# Design review: a minibinder for a periplasmic heavy metal sensor

The target is a periplasmic heavy metal sensor from Rhodocyclales.

Target sequence: MKIRFTTLLVLLALNAAPSLAEAPHEAHMKADTVDYALILPANLPHILRTANGQAGKLGLDEAQKQLVRELMAEAPLQVMSRLQKAEKLEQAIANDVLYQRQGVADIKSRLDELVRLKREATEAQIATVNRIQAAISEAQFRKLLKLAVADAH

Starting binder sequence: MRNLTPEEKEVVELFERVLIYMELEDAGEDPSAVEGTLAPDETLASSERNARRLRQFNAYPAVLKEIIEYLKS

Every structure and every effect on binding described here comes from computation, not experiment.

## The target's Pro76–Met80 patch and His46

Round 1 makes F15W+L54E, and predicted binding is far weaker. In the parent, here the starting design, Phe15 on helix 1 rests against target Pro76, Leu77 and Met80, while Leu54 on helix 3 meets the same methionine. The variant cannot be placed reliably on the target. A larger ring may crowd this nonpolar patch and a carboxylate may be costly to bury there, but their effects are not separated. Neither edit is kept.

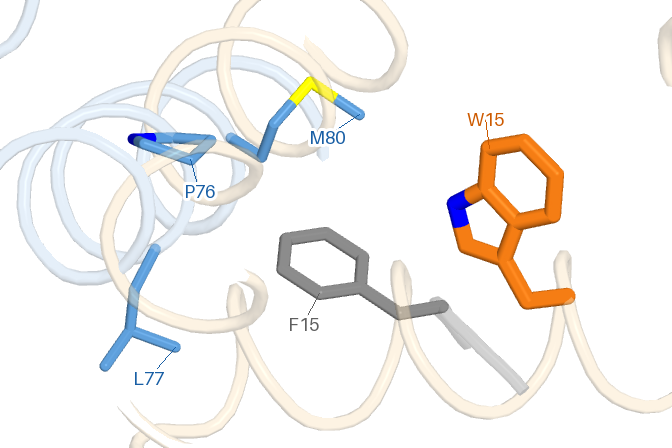
F15W laid onto the parent's pose, with the old side chain gray, the new one orange, and target Pro76, Leu77 and Met80 blue. Only one of the repeated predictions is pictured each time, with dashes for its possible hydrogen bonds; the text counts only contacts that most of the models share.

Following F15N in round 2, the binder is expected to hold the target far less tightly. Again, no dependable pose emerges. Asparagine is small and polar, so it probably cannot replace the phenyl ring's cover over target Pro76, Leu77 and Met80. The binder keeps Phe15.

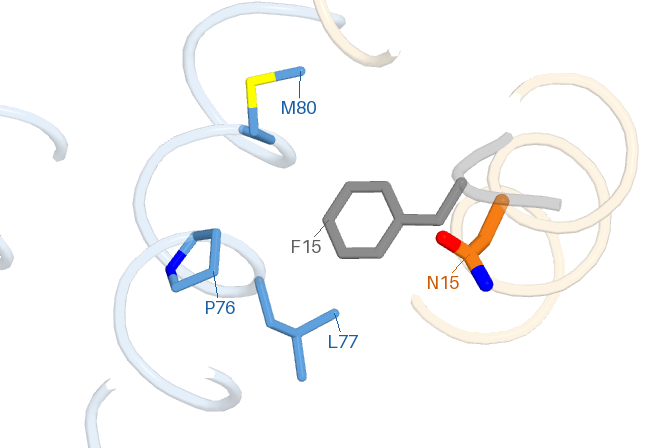
F15N laid onto the parent's pose beside target Pro76, Leu77 and Met80.

After M1Q+Q56A in round 3, the binder likely binds more loosely, as modelled. Its Met1 has no stable partner, whereas Gln56 on helix 3 lies against target His46. Losing that packing is a plausible cause, but the variant's pose is uncertain and neither edit is tested alone. Both are dropped.

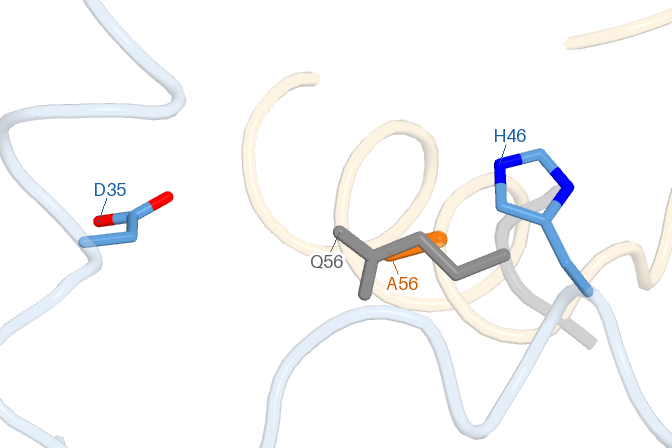
Q56A with target Asp35 and His46.

## The target's Arg49 and Arg69 and the adjoining helical face

On the prediction for round 4, N58V+V63D would make binding far stronger. On binder helix 4, Val63 only grazes target Met72, while Asp63 forms a salt bridge with target Arg69. In the preceding loop, Val58 gives up most of Asn58's packing against target Arg49 and Met72.

Elsewhere, the binder gains hydrogen bonds from its Arg55 backbone to target Arg49 and from Gln56 to target His46. Its Arg53, Tyr70 and Leu71 lose contact with target Leu83, Glu70 and Leu77, respectively. The new charge pair is an appealing explanation, though neither edit can be credited alone. Both enter the new parent.

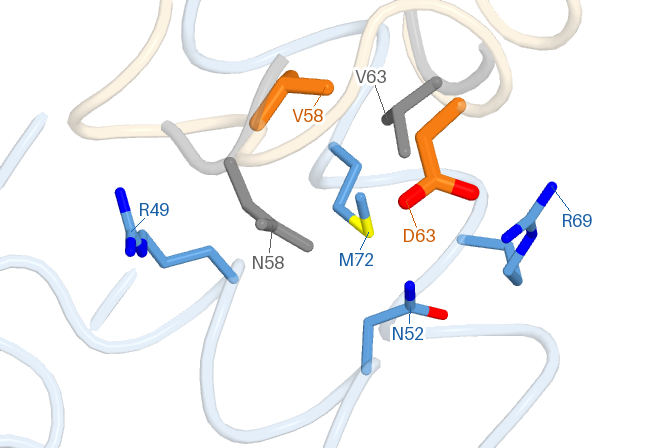
N58V+V63D with target Arg49, Asn52, Arg69 and Met72.

Computed binding after E48G+R55E, in round 5, is weaker. On binder helix 3, Gly48 loses the glutamate's faint contact with target Lys30, Glu55 retains the backbone hydrogen bond to target Arg49, and the binder as a whole shifts position. Glycine may loosen the helix, or the charge reversal may alter how it docks. The parent stands.

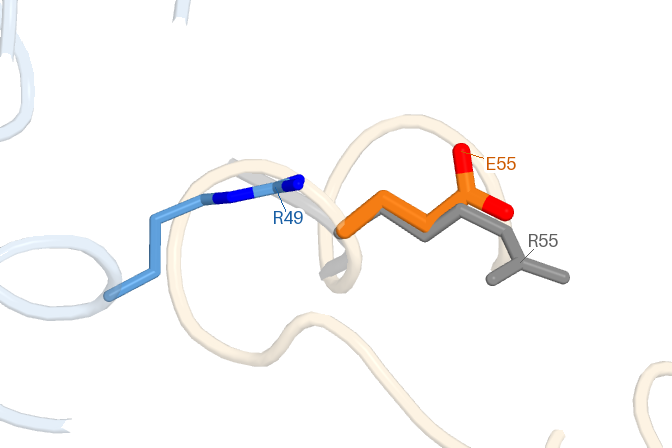
R55E beside target Arg49.

Following F15W alone in round 6, the binder is predicted to bind less tightly. Tryptophan still covers target Pro76, Leu77 and Met80. The binder even gains a salt bridge from Arg2 to target Glu74 and packing from Leu71 to target Leu77, so the contacts do not explain the loss. Together with round 2, this suggests a site suited to phenylalanine in both size and polarity, and Phe15 stays.

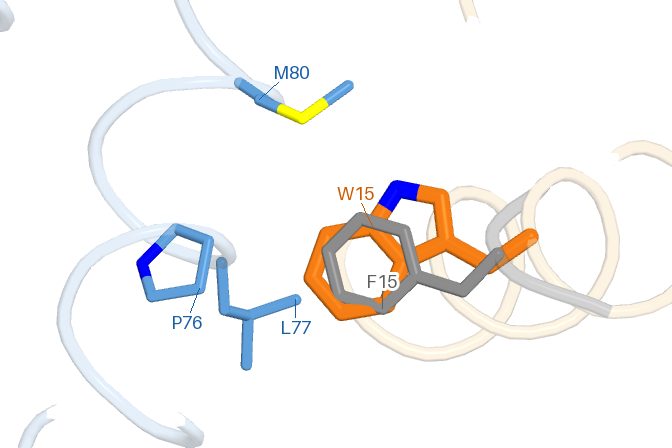
F15W against target Pro76, Leu77 and Met80.

After E66W in round 7, the modelled binder likely binds about as before. Glu66 on helix 4 forms a salt bridge with target Arg69; tryptophan lies against that arginine instead, and binder Leu54 loses contact with target Met80. Aromatic packing may roughly compensate for the lost charge pair. The edit is not adopted.

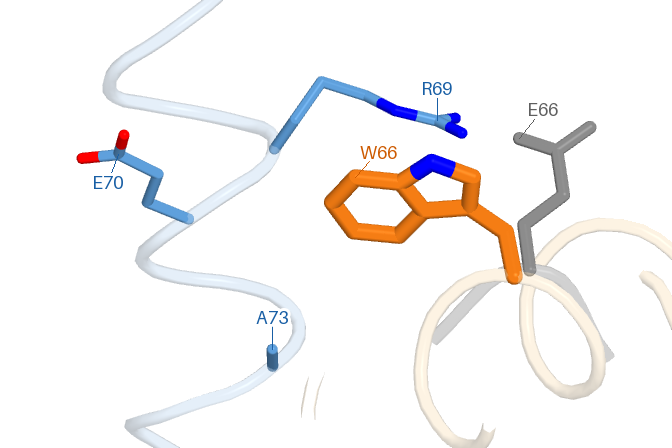
E66W with target Arg69, Glu70 and Ala73.

In round 8, the prediction is that N50M would weaken binding. On binder helix 3, methionine keeps Asn50's contact with target Met80 and extends to Glu87. Binder Asp41 and Arg49 gain packing on target Lys88 and Tyr36, respectively, but binder Gln56 loses its hydrogen bond to target His46. The longer side chain may disturb the seating of the helix, and Asn50 is retained.

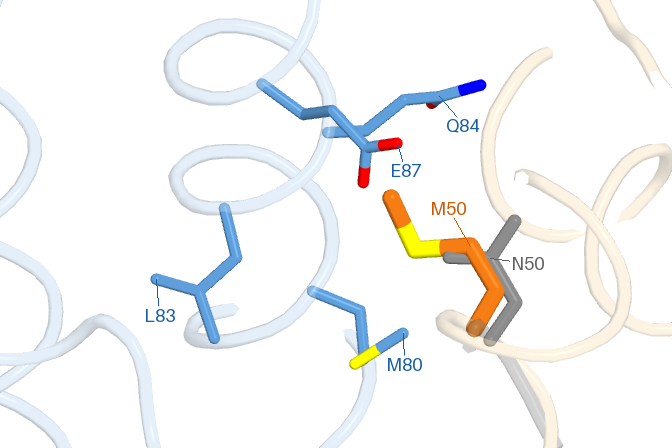
N50M among target Met80, Leu83, Gln84 and Glu87.

Predicted binding after V58H, in round 9, is weaker. The binder's loop valine only brushes target Arg49 and Met72, whereas histidine hydrogen-bonds to the Met72 backbone and leans on target Pro76. Binder Arg53 also regains target Leu83. These gains leave the result unexplained, although partly burying a polar ring could cost more than it returns. Val58 remains.

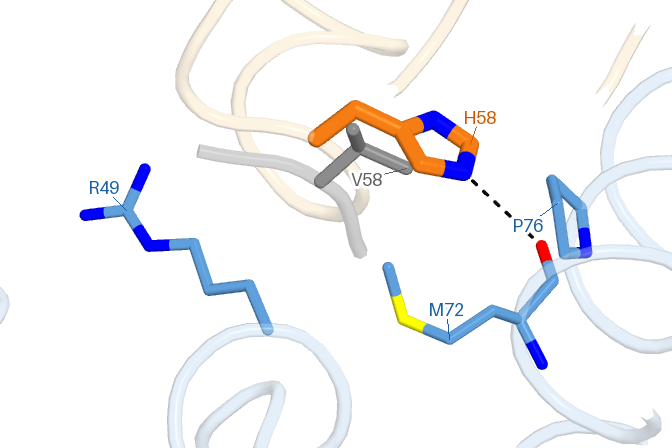
V58H near target Arg49, Met72 and Pro76.

Following R55N in round 10, the binder is expected to grip less tightly. Asn55 preserves the backbone hydrogen bond from helix 3 to target Arg49 and adds further hydrogen bonding to it, so no lost contact accounts for the outcome. Arginine's length, charge or preference for helices may matter, which would also fit round 5. The edit is dropped.

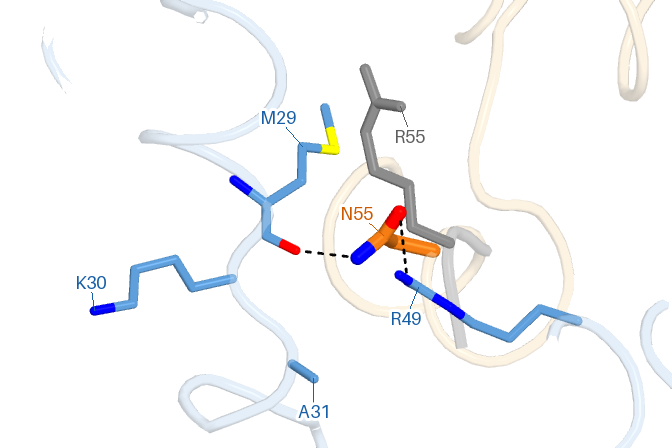
R55N with target Met29, Lys30, Ala31 and Arg49.

After V12Y in round 11, the binder likely binds much as before, by computation. Either side chain at this helix 1 position merely skims target Leu77, which may explain the tolerance. Binder Glu10 gains a salt bridge to target Lys88, binder Val11 replaces Phe15 against target Met80, and binder Arg53 reaches target Leu83. The rearrangement brings no clear benefit, and the parent is unchanged.

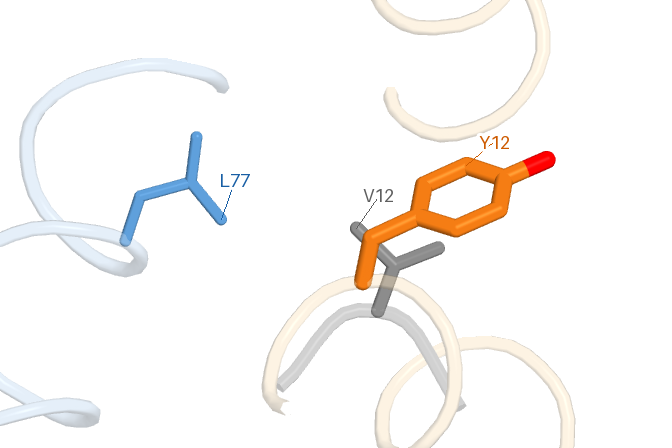
V12Y beside target Leu77.

## The contact face of binder helix 3

On the prediction for round 12, F57Y would make binding stronger. Binder Phe57 sits among target His46, Ala75, Pro76 and Val79, with a backbone-to-backbone hydrogen bond to target Arg49. Tyrosine keeps Ala75 and Pro76, gives up the others and reaches target Leu48, while binder Tyr70 regains target Glu70. No hydrogen bond appears for the new hydroxyl, so the benefit may come from a reseated ring. This variant becomes the parent.

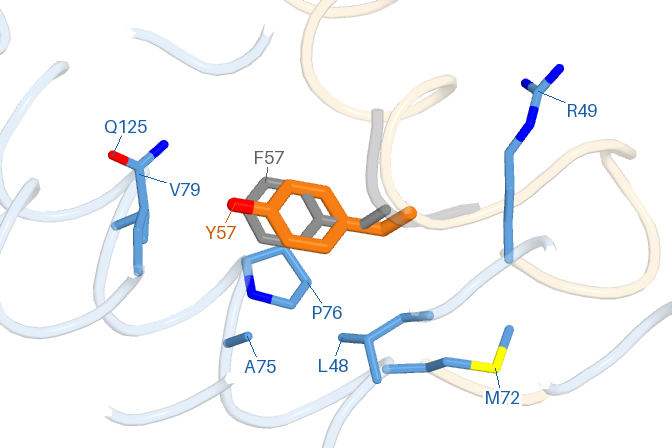
F57Y with target Leu48, Arg49, Ala75, Pro76 and Val79.

Modelled binding after R49Y+Y70R, in round 13, is far weaker. The binder's own Arg49, on helix 3, trades a salt bridge with target Glu87 for tyrosine packing on target Met29 and a hydrogen bond to Asp35. On helix 4, Tyr70's contact with target Glu70 and Ala73 gives way to an arginine close to target Arg69. Binder Asn50 also leaves target Met80. Lost attraction and new repulsion could both contribute, and neither edit is kept.

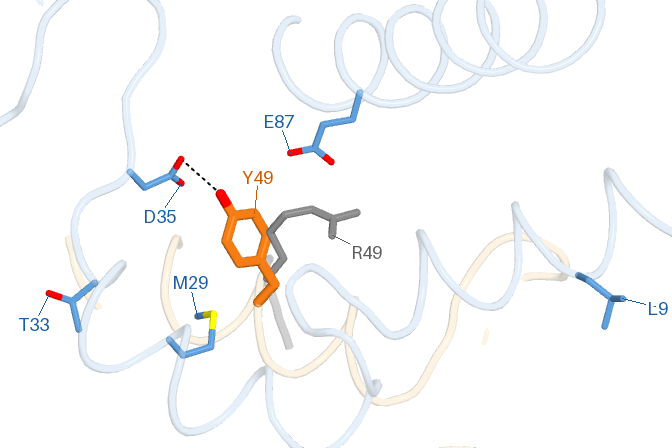
R49Y with target Met29, Thr33, Asp35 and Glu87.

Following Q56Y+Y70H in round 14, the binder is predicted to attach less tightly. Its Tyr56 keeps the glutamine's packing on target His46 and adds Asp35, but its His70 loses target Glu70 and scarcely reaches Ala73. The smaller ring on helix 4 may cover too little surface, though Tyr56 could share the blame. The parent stands.

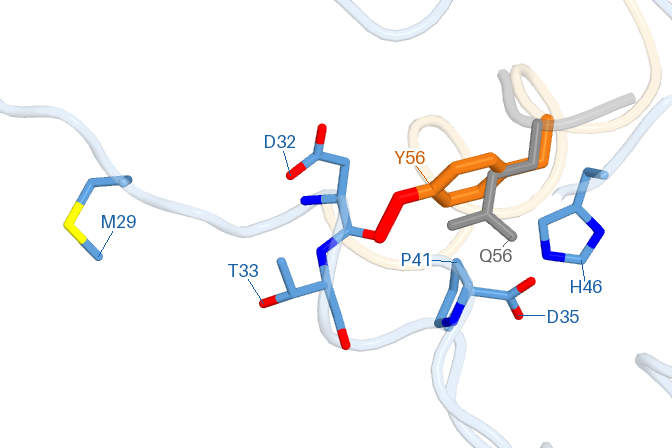
Q56Y near target Asp35, Pro41 and His46.

After L54V in round 15, the binder likely binds more loosely, as computed. Its Leu54 spans target Pro76 and Met80, while the shorter valine reaches only Met80. Binder Phe15, Asn50 and Tyr70 also lose target Leu77, Met80 and Glu70, respectively. Leucine's reach seems to support packing well beyond its own site, and it is retained.

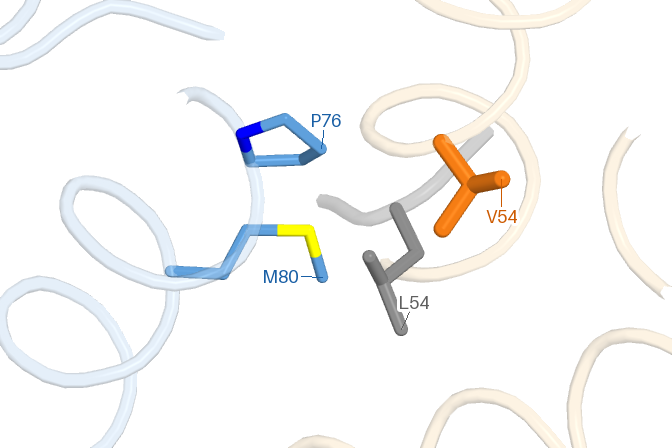
L54V against target Pro76 and Met80.

## The target's Arg69–Gln78 stretch

In round 16, L71F would make little difference to predicted binding. Leu71 on binder helix 4 touches target Ala73, and phenylalanine spreads onto Glu74 and Leu77 as well. The neighbouring binder Tyr70 loses target Glu70, so gain and loss may cancel. The edit is not carried forward.

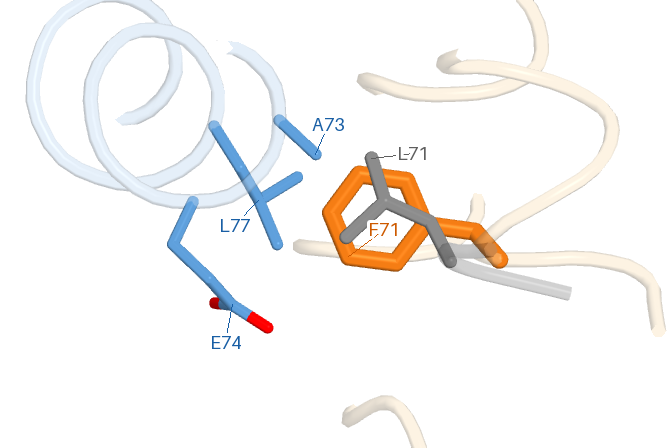
L71F with target Ala73, Glu74 and Leu77.

Computed binding after I67S, in round 17, is stronger. Ile67 on binder helix 4 rests on target Met72 and Ala73. Serine stays against Ala73 and hydrogen-bonds to target Arg69 and the Met72 backbone. Binder Asp63 now packs against target Met72, and binder Tyr70 against target Glu74. A small hydroxyl side chain may let the helix settle closer while satisfying polar groups that isoleucine cannot. The edit joins the parent.

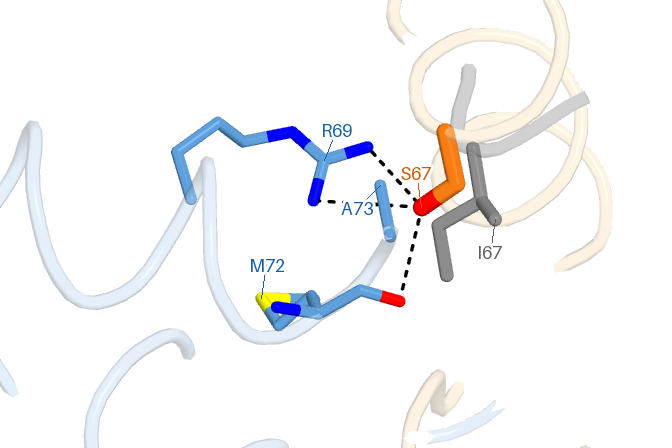
I67S beside target Arg69, Met72 and Ala73.

Following E8D in round 18, the binder is expected to bind about as tightly as the parent. On helix 1, the shorter acid still meets target Leu77 but loses the hydrogen bond to target Gln78. That bond apparently contributes little, perhaps because water can replace it. The binder keeps Glu8.

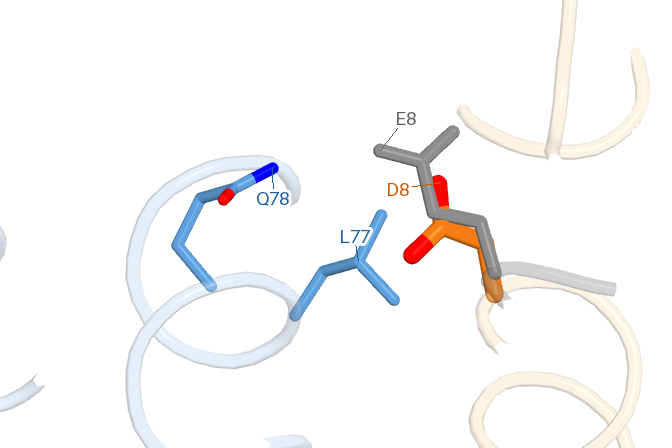
E8D with target Leu77 and Gln78.

After Y57K+S67K in round 19, the binder likely binds far more loosely, as modelled. The edits remove the ring lying on target His46, Ala75 and Pro76 and the serine bonded to target Arg69 and Met72, and no trustworthy pose results. Long, positive side chains probably fit poorly near target Arg49 and Arg69, although each edit's share is unknown. Both are dropped.

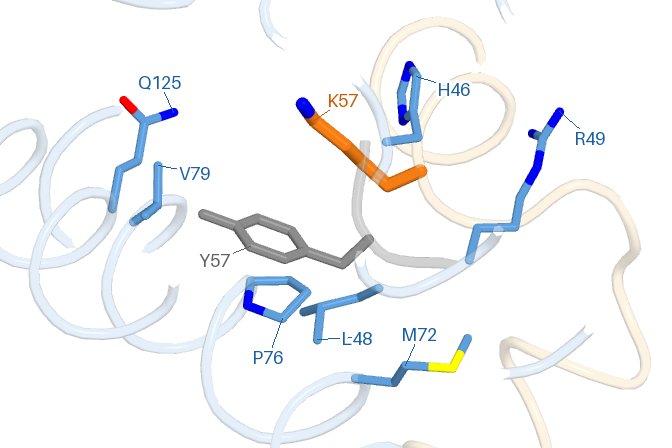
Y57K with target His46, Leu48, Arg49, Met72 and Pro76.

## The interface as a whole

The best design comes from round 17 and carries F57Y+N58V+V63D+I67S. It has a confidently modelled interface and is predicted to bind far more strongly than the starting design.

Final binder sequence: MRNLTPEEKEVVELFERVLIYMELEDAGEDPSAVEGTLAPDETLASSERNARRLRQYVAYPADLKESIEYLKS

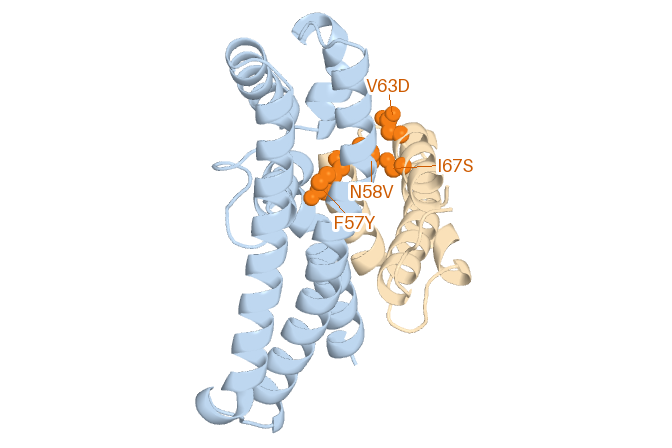
The whole final complex, with the target pale blue, the binder pale orange and the side chains that differ from the start as orange spheres.

The predictions favor a closely fitted nonpolar centre over target Pro76, Leu77 and Met80. On the binder, that means phenylalanine at 15 over tryptophan or asparagine, leucine at 54 over valine, and tyrosine at 57 over phenylalanine.

Around target Arg69 and Met72, they favor small polar or acidic binder residues: Ser67, and Asp63 together with Val58, whose benefit is known only as a pair. They also support keeping binder Asn50 and Arg55. The case for binder Arg49 opposite target Glu87, Gln56 against target His46 and Tyr70 over target Ala73 is less certain, because it rests on paired edits. Binder positions 8, 12, 66 and 71 tolerate the substitutions tried, without a clear gain.

The predictions argue against shortening the central side chains or replacing them with small polar ones and, on paired evidence, against charge at binder positions 54 and 57 or positive residues near target Arg69. Added contacts alone are a poor guide, since several variants gain them and still lose predicted affinity.